Mutations in a minibinder against tubulin-specific chaperone A

The target is tubulin-specific chaperone A from Tilletia.

Target sequence: MSFTQASDSGSQNTRAQDSFDLVRRLGDVVLKKQVVKRKEISGQVEALSAKLKTETDALCQEAKQKAHDMRSTHLHTMQSLKDNLATELERLLDCLEMIQDNFATAEATILASGGAGSSVGASAETLNLDMDELVKRAEALTQADVKLLREGKFTYDDIKEA

Starting binder: MSEAEEERREAEERAEEYRRSAIEVLREAEEALDRAIEQVDPRMSLFKRAAIVLRDAARGIREKAEEGVISIAREALRKVADEAERLLEEEER

A model of the two together, with the target as the first chain:
């Protein structure tokens, strides 16, 4: 409550000045409380925002990890099925080749023994596999799968990305 | 019995044993491929087609062997193998 006042105004000027000084001091107290309150609210907003960001980032990271694990498990399953089928294909090819070679050896043995080379206990008929018919039948049996694949082509591409 | 007649009879018996062994092996292959066909996820339809082609080829060979047809065309077998490999490669893409 310091101010320069013309000294000619006796105590009445001092009394009016005292009332003005009181209002000014009350106003300063209100402004100070407002500044403190704004700092408190701003700090609370910043703390909440930081917590929300931390929790959101954690949930996002957990979702990414779960999606990665699911994709990895599915890709591993697909690879295992491919390896199993390739193994069975190799076994079948080896088996059929061995059987073909054994039949050829038996025919050669009979011919060398002076027998007629037409066949052993069987006709001279040669096995005829119609390749187009086999493929057409296999396609027909998987028709529903082909339709699902065509409509879900996107799913196979997602699986192949690892 | 002449030596030539005995040799012919023994070769015929050996050929018959090969035929029976082939039938048994092919039946086992058919059963294994049937199990693979049932286990394949429908989304892997090209793998299923490859397994069906192989199973049906093995079945056809077994049926001819049961009819007493002993001569199997290597070209037909090679074509079946080539088609199965094509389907497997297409599925991997």
């Amino acid at each position: 409550m310091s101010f320069t006042q013309a000294s000619d105004s006796g105590s009445q000027n001092t009394r009016a000045q005292d009332s003005f000084d009181l209002v000014r001091r009350l106003g300063d107290v209100v402004l100070k409380k407002q500044v403190v309150k704004r700092k408190e609210i701003s700090g609370q907003v910043e703390a909440l925002s930081a917590k929300l960001k931390t929790e959101t980032d954690a949930l996002c990271q957990e979702a990414k990890q779960k999606a990665h694990d699911m994709r990895s498990t599915h890709l591993h399953t697909m690879q295992s099925l491919k390896d199993n089928l390739a193994t069975e294909l190799e076994r079948l090819l080896d088996c059929l080749e061995m059987i073909q070679d054994n039949f050829a050896t038996a025919e050669a043995t009979i011919l060398a023994s002076g027998g007629a080379g037409s066949s052993v206990g069987a006709s001279a008929e040669t096995l005829n596999l119609d390749m187009d018919e086999l493929v057409k039948r296999a396609e027909a049996l998987t028709q529903a799968d082909v339709k699902l694949l065509r409509e879900g082509k996107f799913t196979y591409d997602d699986i192949k990305e690892a | 019995m002449s030596e030539a007649e005995e040799e012919r009879r023994e070769a015929e018996e050996r050929a018959e044993e090969y035929r029976r062994s082939a039938i048994e092996v092919l039946r086992e292959a058919e059963e294994a491929l049937d199990r693979a066909i049932e286990q394949v996820d429908p989304r892997m339809s090209l793998f299923k087609r490859a397994a069906i082609v192989l199973r049906d080829a093995a079945r056809g060979i077994r049926e001819k062997a049961e009819e007493g047809v002993i001569s199997i065309a290597r070209e037909a077998l090679r074509k079946v193998a080539d088609e199965a490999e094509r389907l497997l490669e297409e599925e991997e893409r």

All structures and outcomes here are predicted, not measured.

Trial 1 puts glutamine in place of the binder's Ser21 and isoleucine in place of its Ser45, and the modelled interface improves. The starting binder has no reliable placement on the target. Now Ile45, in helix 2, rests against target Asp145, Val146 and Leu149, while Gln21, in helix 1, makes no lasting contact. Isoleucine plausibly suits this partly hydrophobic patch better than serine, though neither mutation is tested alone. This variant becomes the template, the design on which further mutations are made.

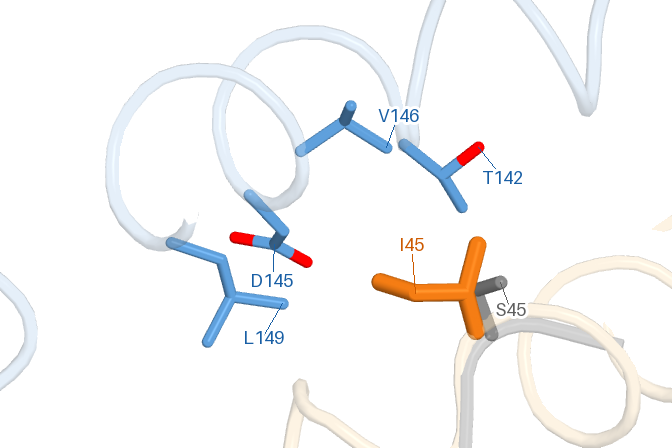
Isoleucine (orange) in place of Ser45 (gray), with target Asp145, Val146 and Leu149 (blue). The close-ups each come from a single predicted structure, whose polar contacts are dashed; the text follows the consensus of the predictions, so the two can differ.

Trial 2, with tryptophan in place of Arg8 and histidine in place of Arg19, scores far below the template. Of these helix 1 residues, Arg8 lies against target Ile110 and Arg19 has no steady partner. The variant cannot be placed with confidence, so a poor fit of the bulky ring is only a guess.

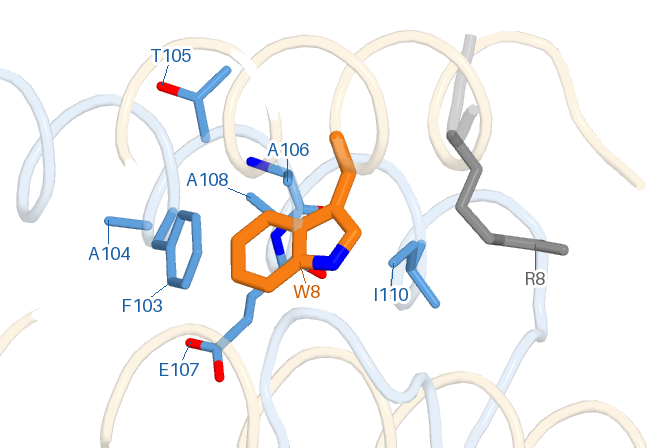
Tryptophan in place of Arg8, overlaid on the template's pose near target Ala106 and Ile110.

In trial 3, asparagine in place of Arg49 and aspartate in place of Glu91 are predicted to be strongly deleterious. Arg49, in helix 2, spans target Ala138, Glu139 and Thr142, whereas Glu91, in helix 3, only grazes target Met78. No convincing complex remains, perhaps because asparagine lacks arginine's reach and charge.

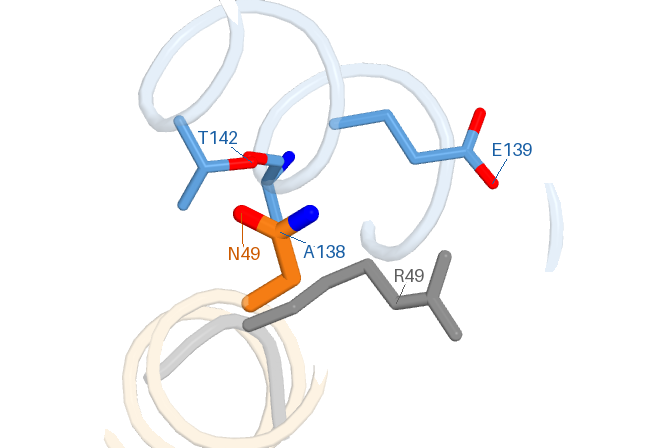
Asparagine in place of Arg49, overlaid on the template's pose near target Ala138, Glu139 and Thr142.

Trial 4 uses leucine in place of both Glu7 and Ile70, and is expected to give a much weaker binder. In the template, Glu7 in helix 1 brushes target Thr109, and the loop residue Ile70 meets target Phe103. The variant's placement is uncertain. Isoleucine's branching may matter beside that ring, but the two effects are not separated.

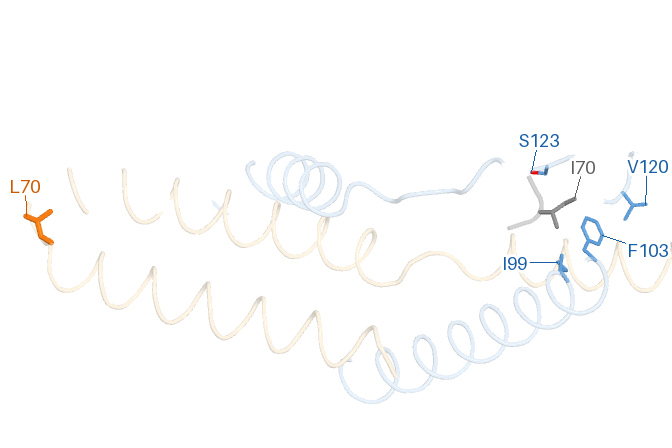
Leucine in place of Ile70, overlaid on the template's pose near target Ile99 and Phe103.

Trial 5, aspartate in place of Gln21, scores above the template and is carried forward. Neither residue contacts the target consistently, and binder Pro42 loses its contact with target Asp145, so the contacts do not explain the gain.

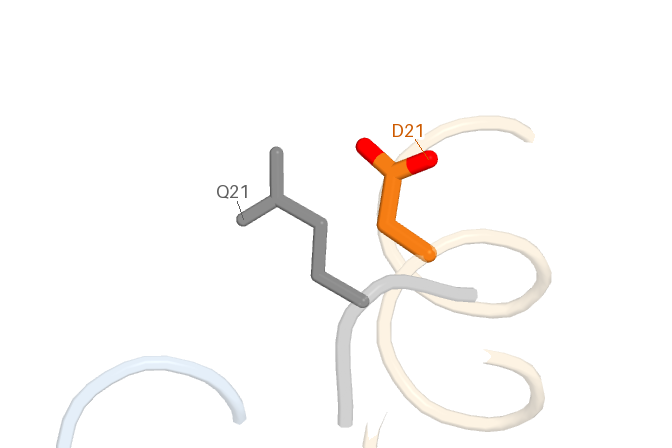
Aspartate in place of Gln21, with no target residue close enough to draw.

In trial 6, glycine in place of Ile72 and tyrosine in place of Glu83 are together predicted to be beneficial. Loop position 72 gives up packing with target Leu96 and Leu127 but keeps its backbone hydrogen bond to target Gln100. In helix 3, Tyr83 covers target Met131 and Val135 as glutamate did, and helix 1 gains contacts with target Thr109, Ile110 and Ser113. A ring may suit the hydrophobic pair better than a carboxylate, or glycine may relax the loop. Both mutations join the template.

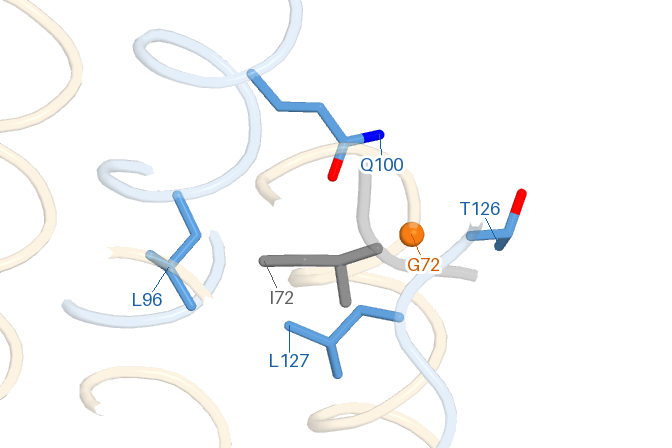
Glycine in place of Ile72, with target Leu96, Gln100 and Leu127.

Trial 7 puts glutamate in place of Asp56, and the modelled interface deteriorates sharply. The salt bridge from this helix 2 position to target Arg137 survives, but helix 1 loses contacts with target Phe103, Thr109 and Ile110. Since the charge is unchanged, the extra length probably accounts for the cost.

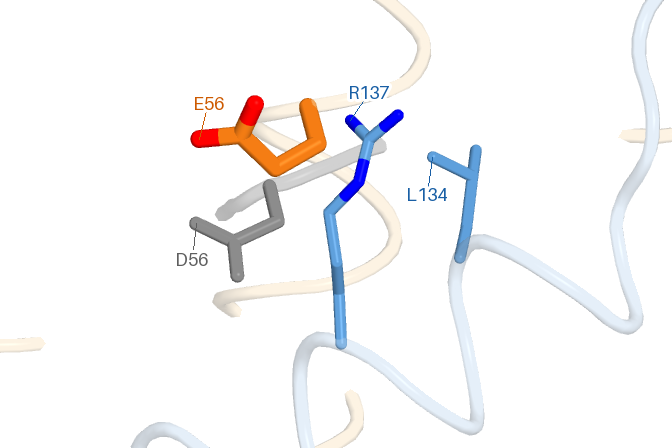
Glutamate in place of Asp56, with target Leu134 and Arg137.

In trial 8, serine in place of Arg19 and aspartate in place of Glu89 are expected to hurt. Serine skims target Phe103 as arginine did, while the shorter acid in helix 3 loses a faint contact with target Lys82. Helix 1 contacts rearrange, but these marginal positions offer no clear explanation.

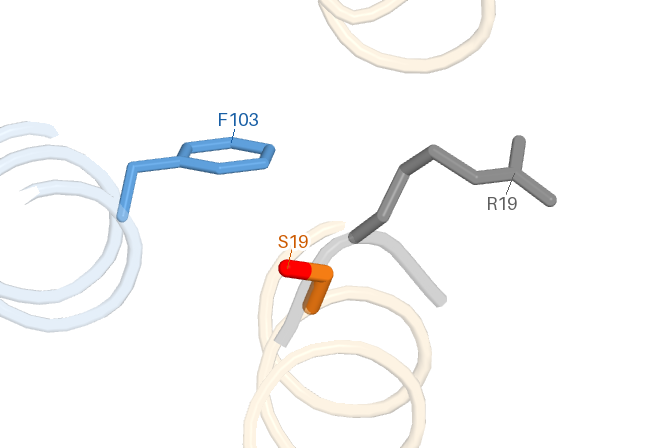
Serine in place of Arg19, with target Phe103.

Trial 9, with glutamate in place of Val40 and methionine in place of Ala81, scores far below the template. Loop position 40 has no stable target contact either way. Ala81, in helix 3, sits on target Leu89, whereas methionine meets target Leu93, Leu96 and Glu97 in a shifted pose. The longer side chain may not fit in alanine's space.

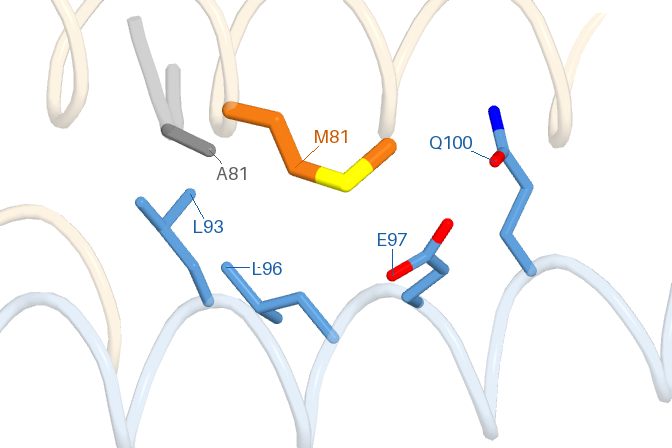
Methionine in place of Ala81, with target Leu93, Leu96 and Glu97.

Trial 10 has aspartate in place of Val40 and asparagine in place of Ala73, and the variant is expected to be a much weaker binder. Asp40 brings a negative charge near target Asp145. Position 73, at the start of helix 3, trades a backbone hydrogen bond to target Gln100 for contact with target Leu127. Repulsion and the missing bond could both contribute.

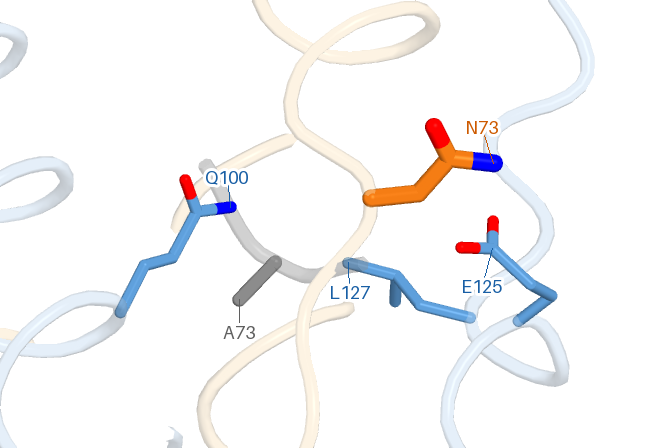
Asparagine in place of Ala73, with target Gln100, Glu125 and Leu127.

In trial 11, isoleucine in place of Arg49 and glutamate in place of Asp56 are predicted to be highly deleterious. Isoleucine still touches target Glu139 and Thr142, but loses arginine's hydrogen bond to the latter and its contact with target Ala138. Glu56 keeps the bridge to target Arg137, and the pose moves. Because Glu56 is costly alone, isoleucine's share is unclear.

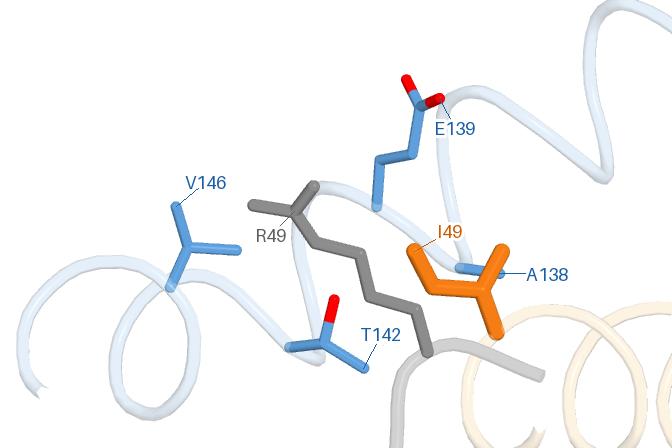
Isoleucine in place of Arg49, with target Ala138, Glu139 and Thr142.

Trial 12 puts asparagine in place of Ala57 and arginine in place of Tyr83, and the modelled interface deteriorates markedly. In helix 2, Asn57 presses a polar side chain against target Leu134, which alanine hardly reaches. Arg83 abandons target Met131 and Val135. Both mutations seem ill matched to this hydrophobic stretch.

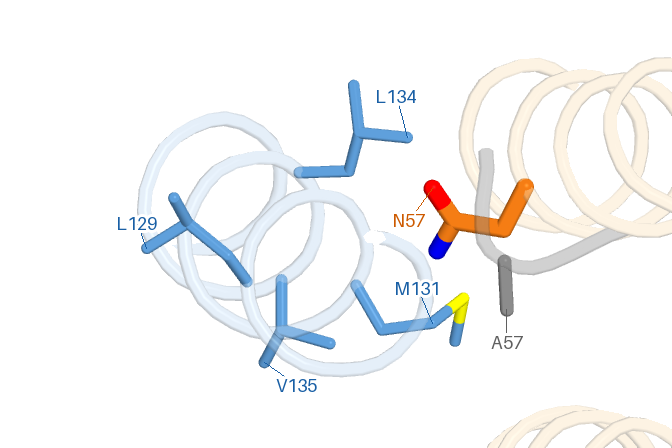
Asparagine in place of Ala57, with target Leu129, Met131, Leu134 and Val135.

Trial 13, with serine in place of Arg14 and lysine in place of Leu77, scores below the template. Serine drops a glancing helix 1 contact with target Thr109. Leu77, in helix 3, nestles among target Leu92, Leu93 and Leu96; lysine keeps the latter two and forms a salt bridge with target Glu97. That bridge apparently does not repay the losses.

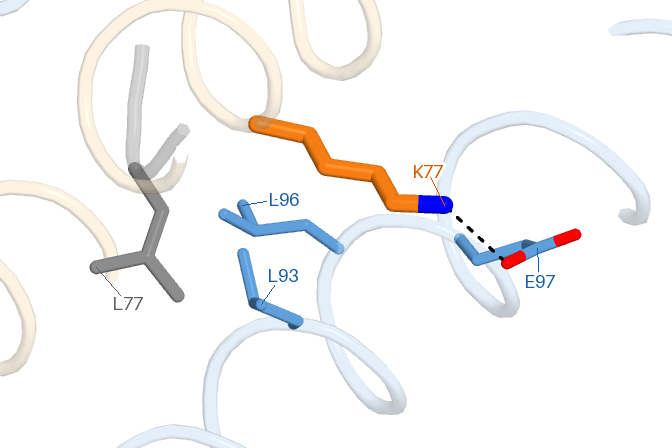
Lysine in place of Leu77, with target Leu93, Leu96 and Glu97.

In trial 14, phenylalanine in place of Arg8 and proline in place of Val69 are expected to hurt severely. Arg8 lies along target Ile110 and Ser113, and the loop residue Val69 along target Glu125 and Leu127. The variant has no dependable pose. Proline may distort the loop, or position 8 may disfavor aromatic rings, as trial 2 also suggests.

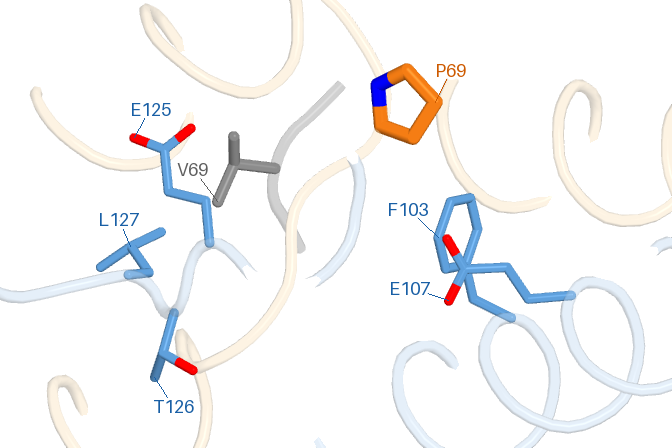
Proline in place of Val69, overlaid on the template's pose near target Glu125 and Leu127.

Trial 15 introduces valine in place of Ala81 and arginine in place of Glu91, giving what is expected to be a far weaker binder. Arg91 leaves target Met78 to pair with target Asp83 and touch target Ala86, while position 81 moves from target Leu89 to Leu93. As in trial 9, a larger residue at 81 accompanies a displaced binder, which suggests crowding.

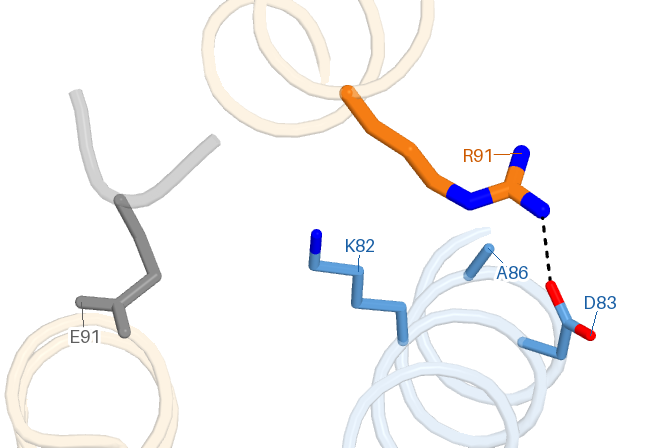
Arginine in place of Glu91, with target Lys82, Asp83 and Ala86.

In trial 16, aspartate in place of Glu12 and alanine in place of Val25 are predicted to be deleterious. Position 12 switches from target Ile110 to Ser118, and position 25 from target Cys95 to Ile99. Binder Ala11 and Tyr18 also lose contacts, so the shorter side chains may seat helix 1 less well.

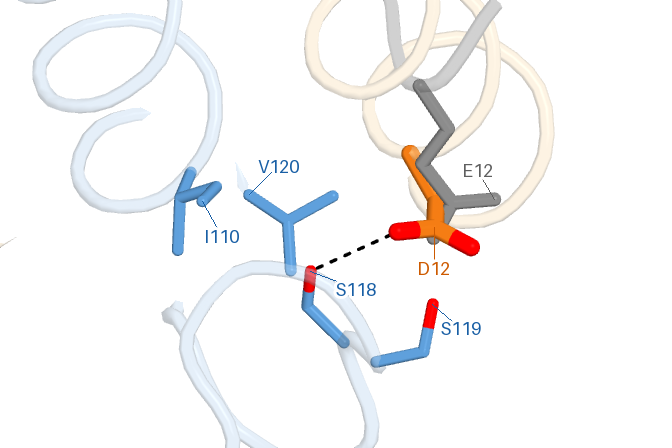
Aspartate in place of Glu12, with target Ile110 and Ser118.

Trial 17, tryptophan in place of Ala22, scores below the template. This helix 1 alanine only just reaches target Ile99, whereas tryptophan packs against target Leu92, Leu96 and Ile99. However, binder Ile70 loses contact with target Gln100, and binder Gly72 and Ala73 lose their backbone hydrogen bonds to it. The added bulk seems to cost more at the loop than it gains locally.

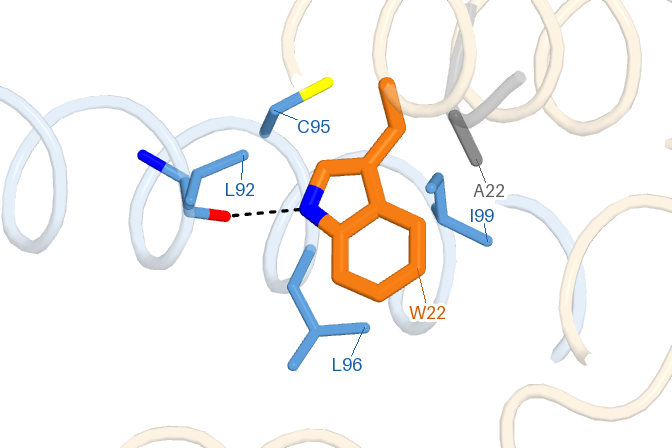
Tryptophan in place of Ala22, with target Leu92, Leu96 and Ile99.

The best design is the template from trial 6, carrying Asp21, Ile45, Gly72 and Tyr83. It scores far above the starting binder, and its interface is predicted with confidence.

Final binder: MSEAEEERREAEERAEEYRRDAIEVLREAEEALDRAIEQVDPRMILFKRAAIVLRDAARGIREKAEEGVISGAREALRKVADYAERLLEEEER

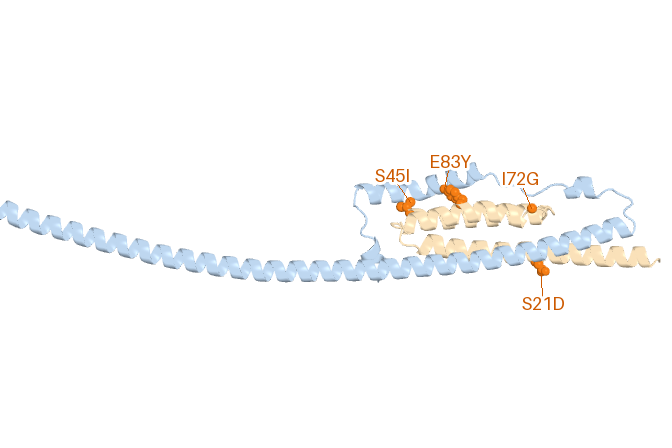
The final complex, with the target pale blue, the binder pale orange and side chains that differ from the start as orange spheres.

Against this target, the predictions favor hydrophobic or aromatic side chains on its nonpolar patches: binder Ile45 at target Val146, Leu77 at target Leu92, Leu93 and Leu96, and Tyr83 at target Met131 and Val135. They also favor arginine at binder positions 8 and 49, aspartate at 56 facing target Arg137, and alanine at 22 and 81. The preferred binder loop keeps Val69 and Ile70 packed, with the backbone at 72 and 73 bonded to target Gln100. Only the preferences at 22 and 56, and for aspartate over glutamine at 21, rest on single mutations; the rest are inferred from pairs. The predictions argue against adding bulk at small interface positions, lengthening Asp56, placing charges on hydrophobic patches or bringing an acid near target Asp145.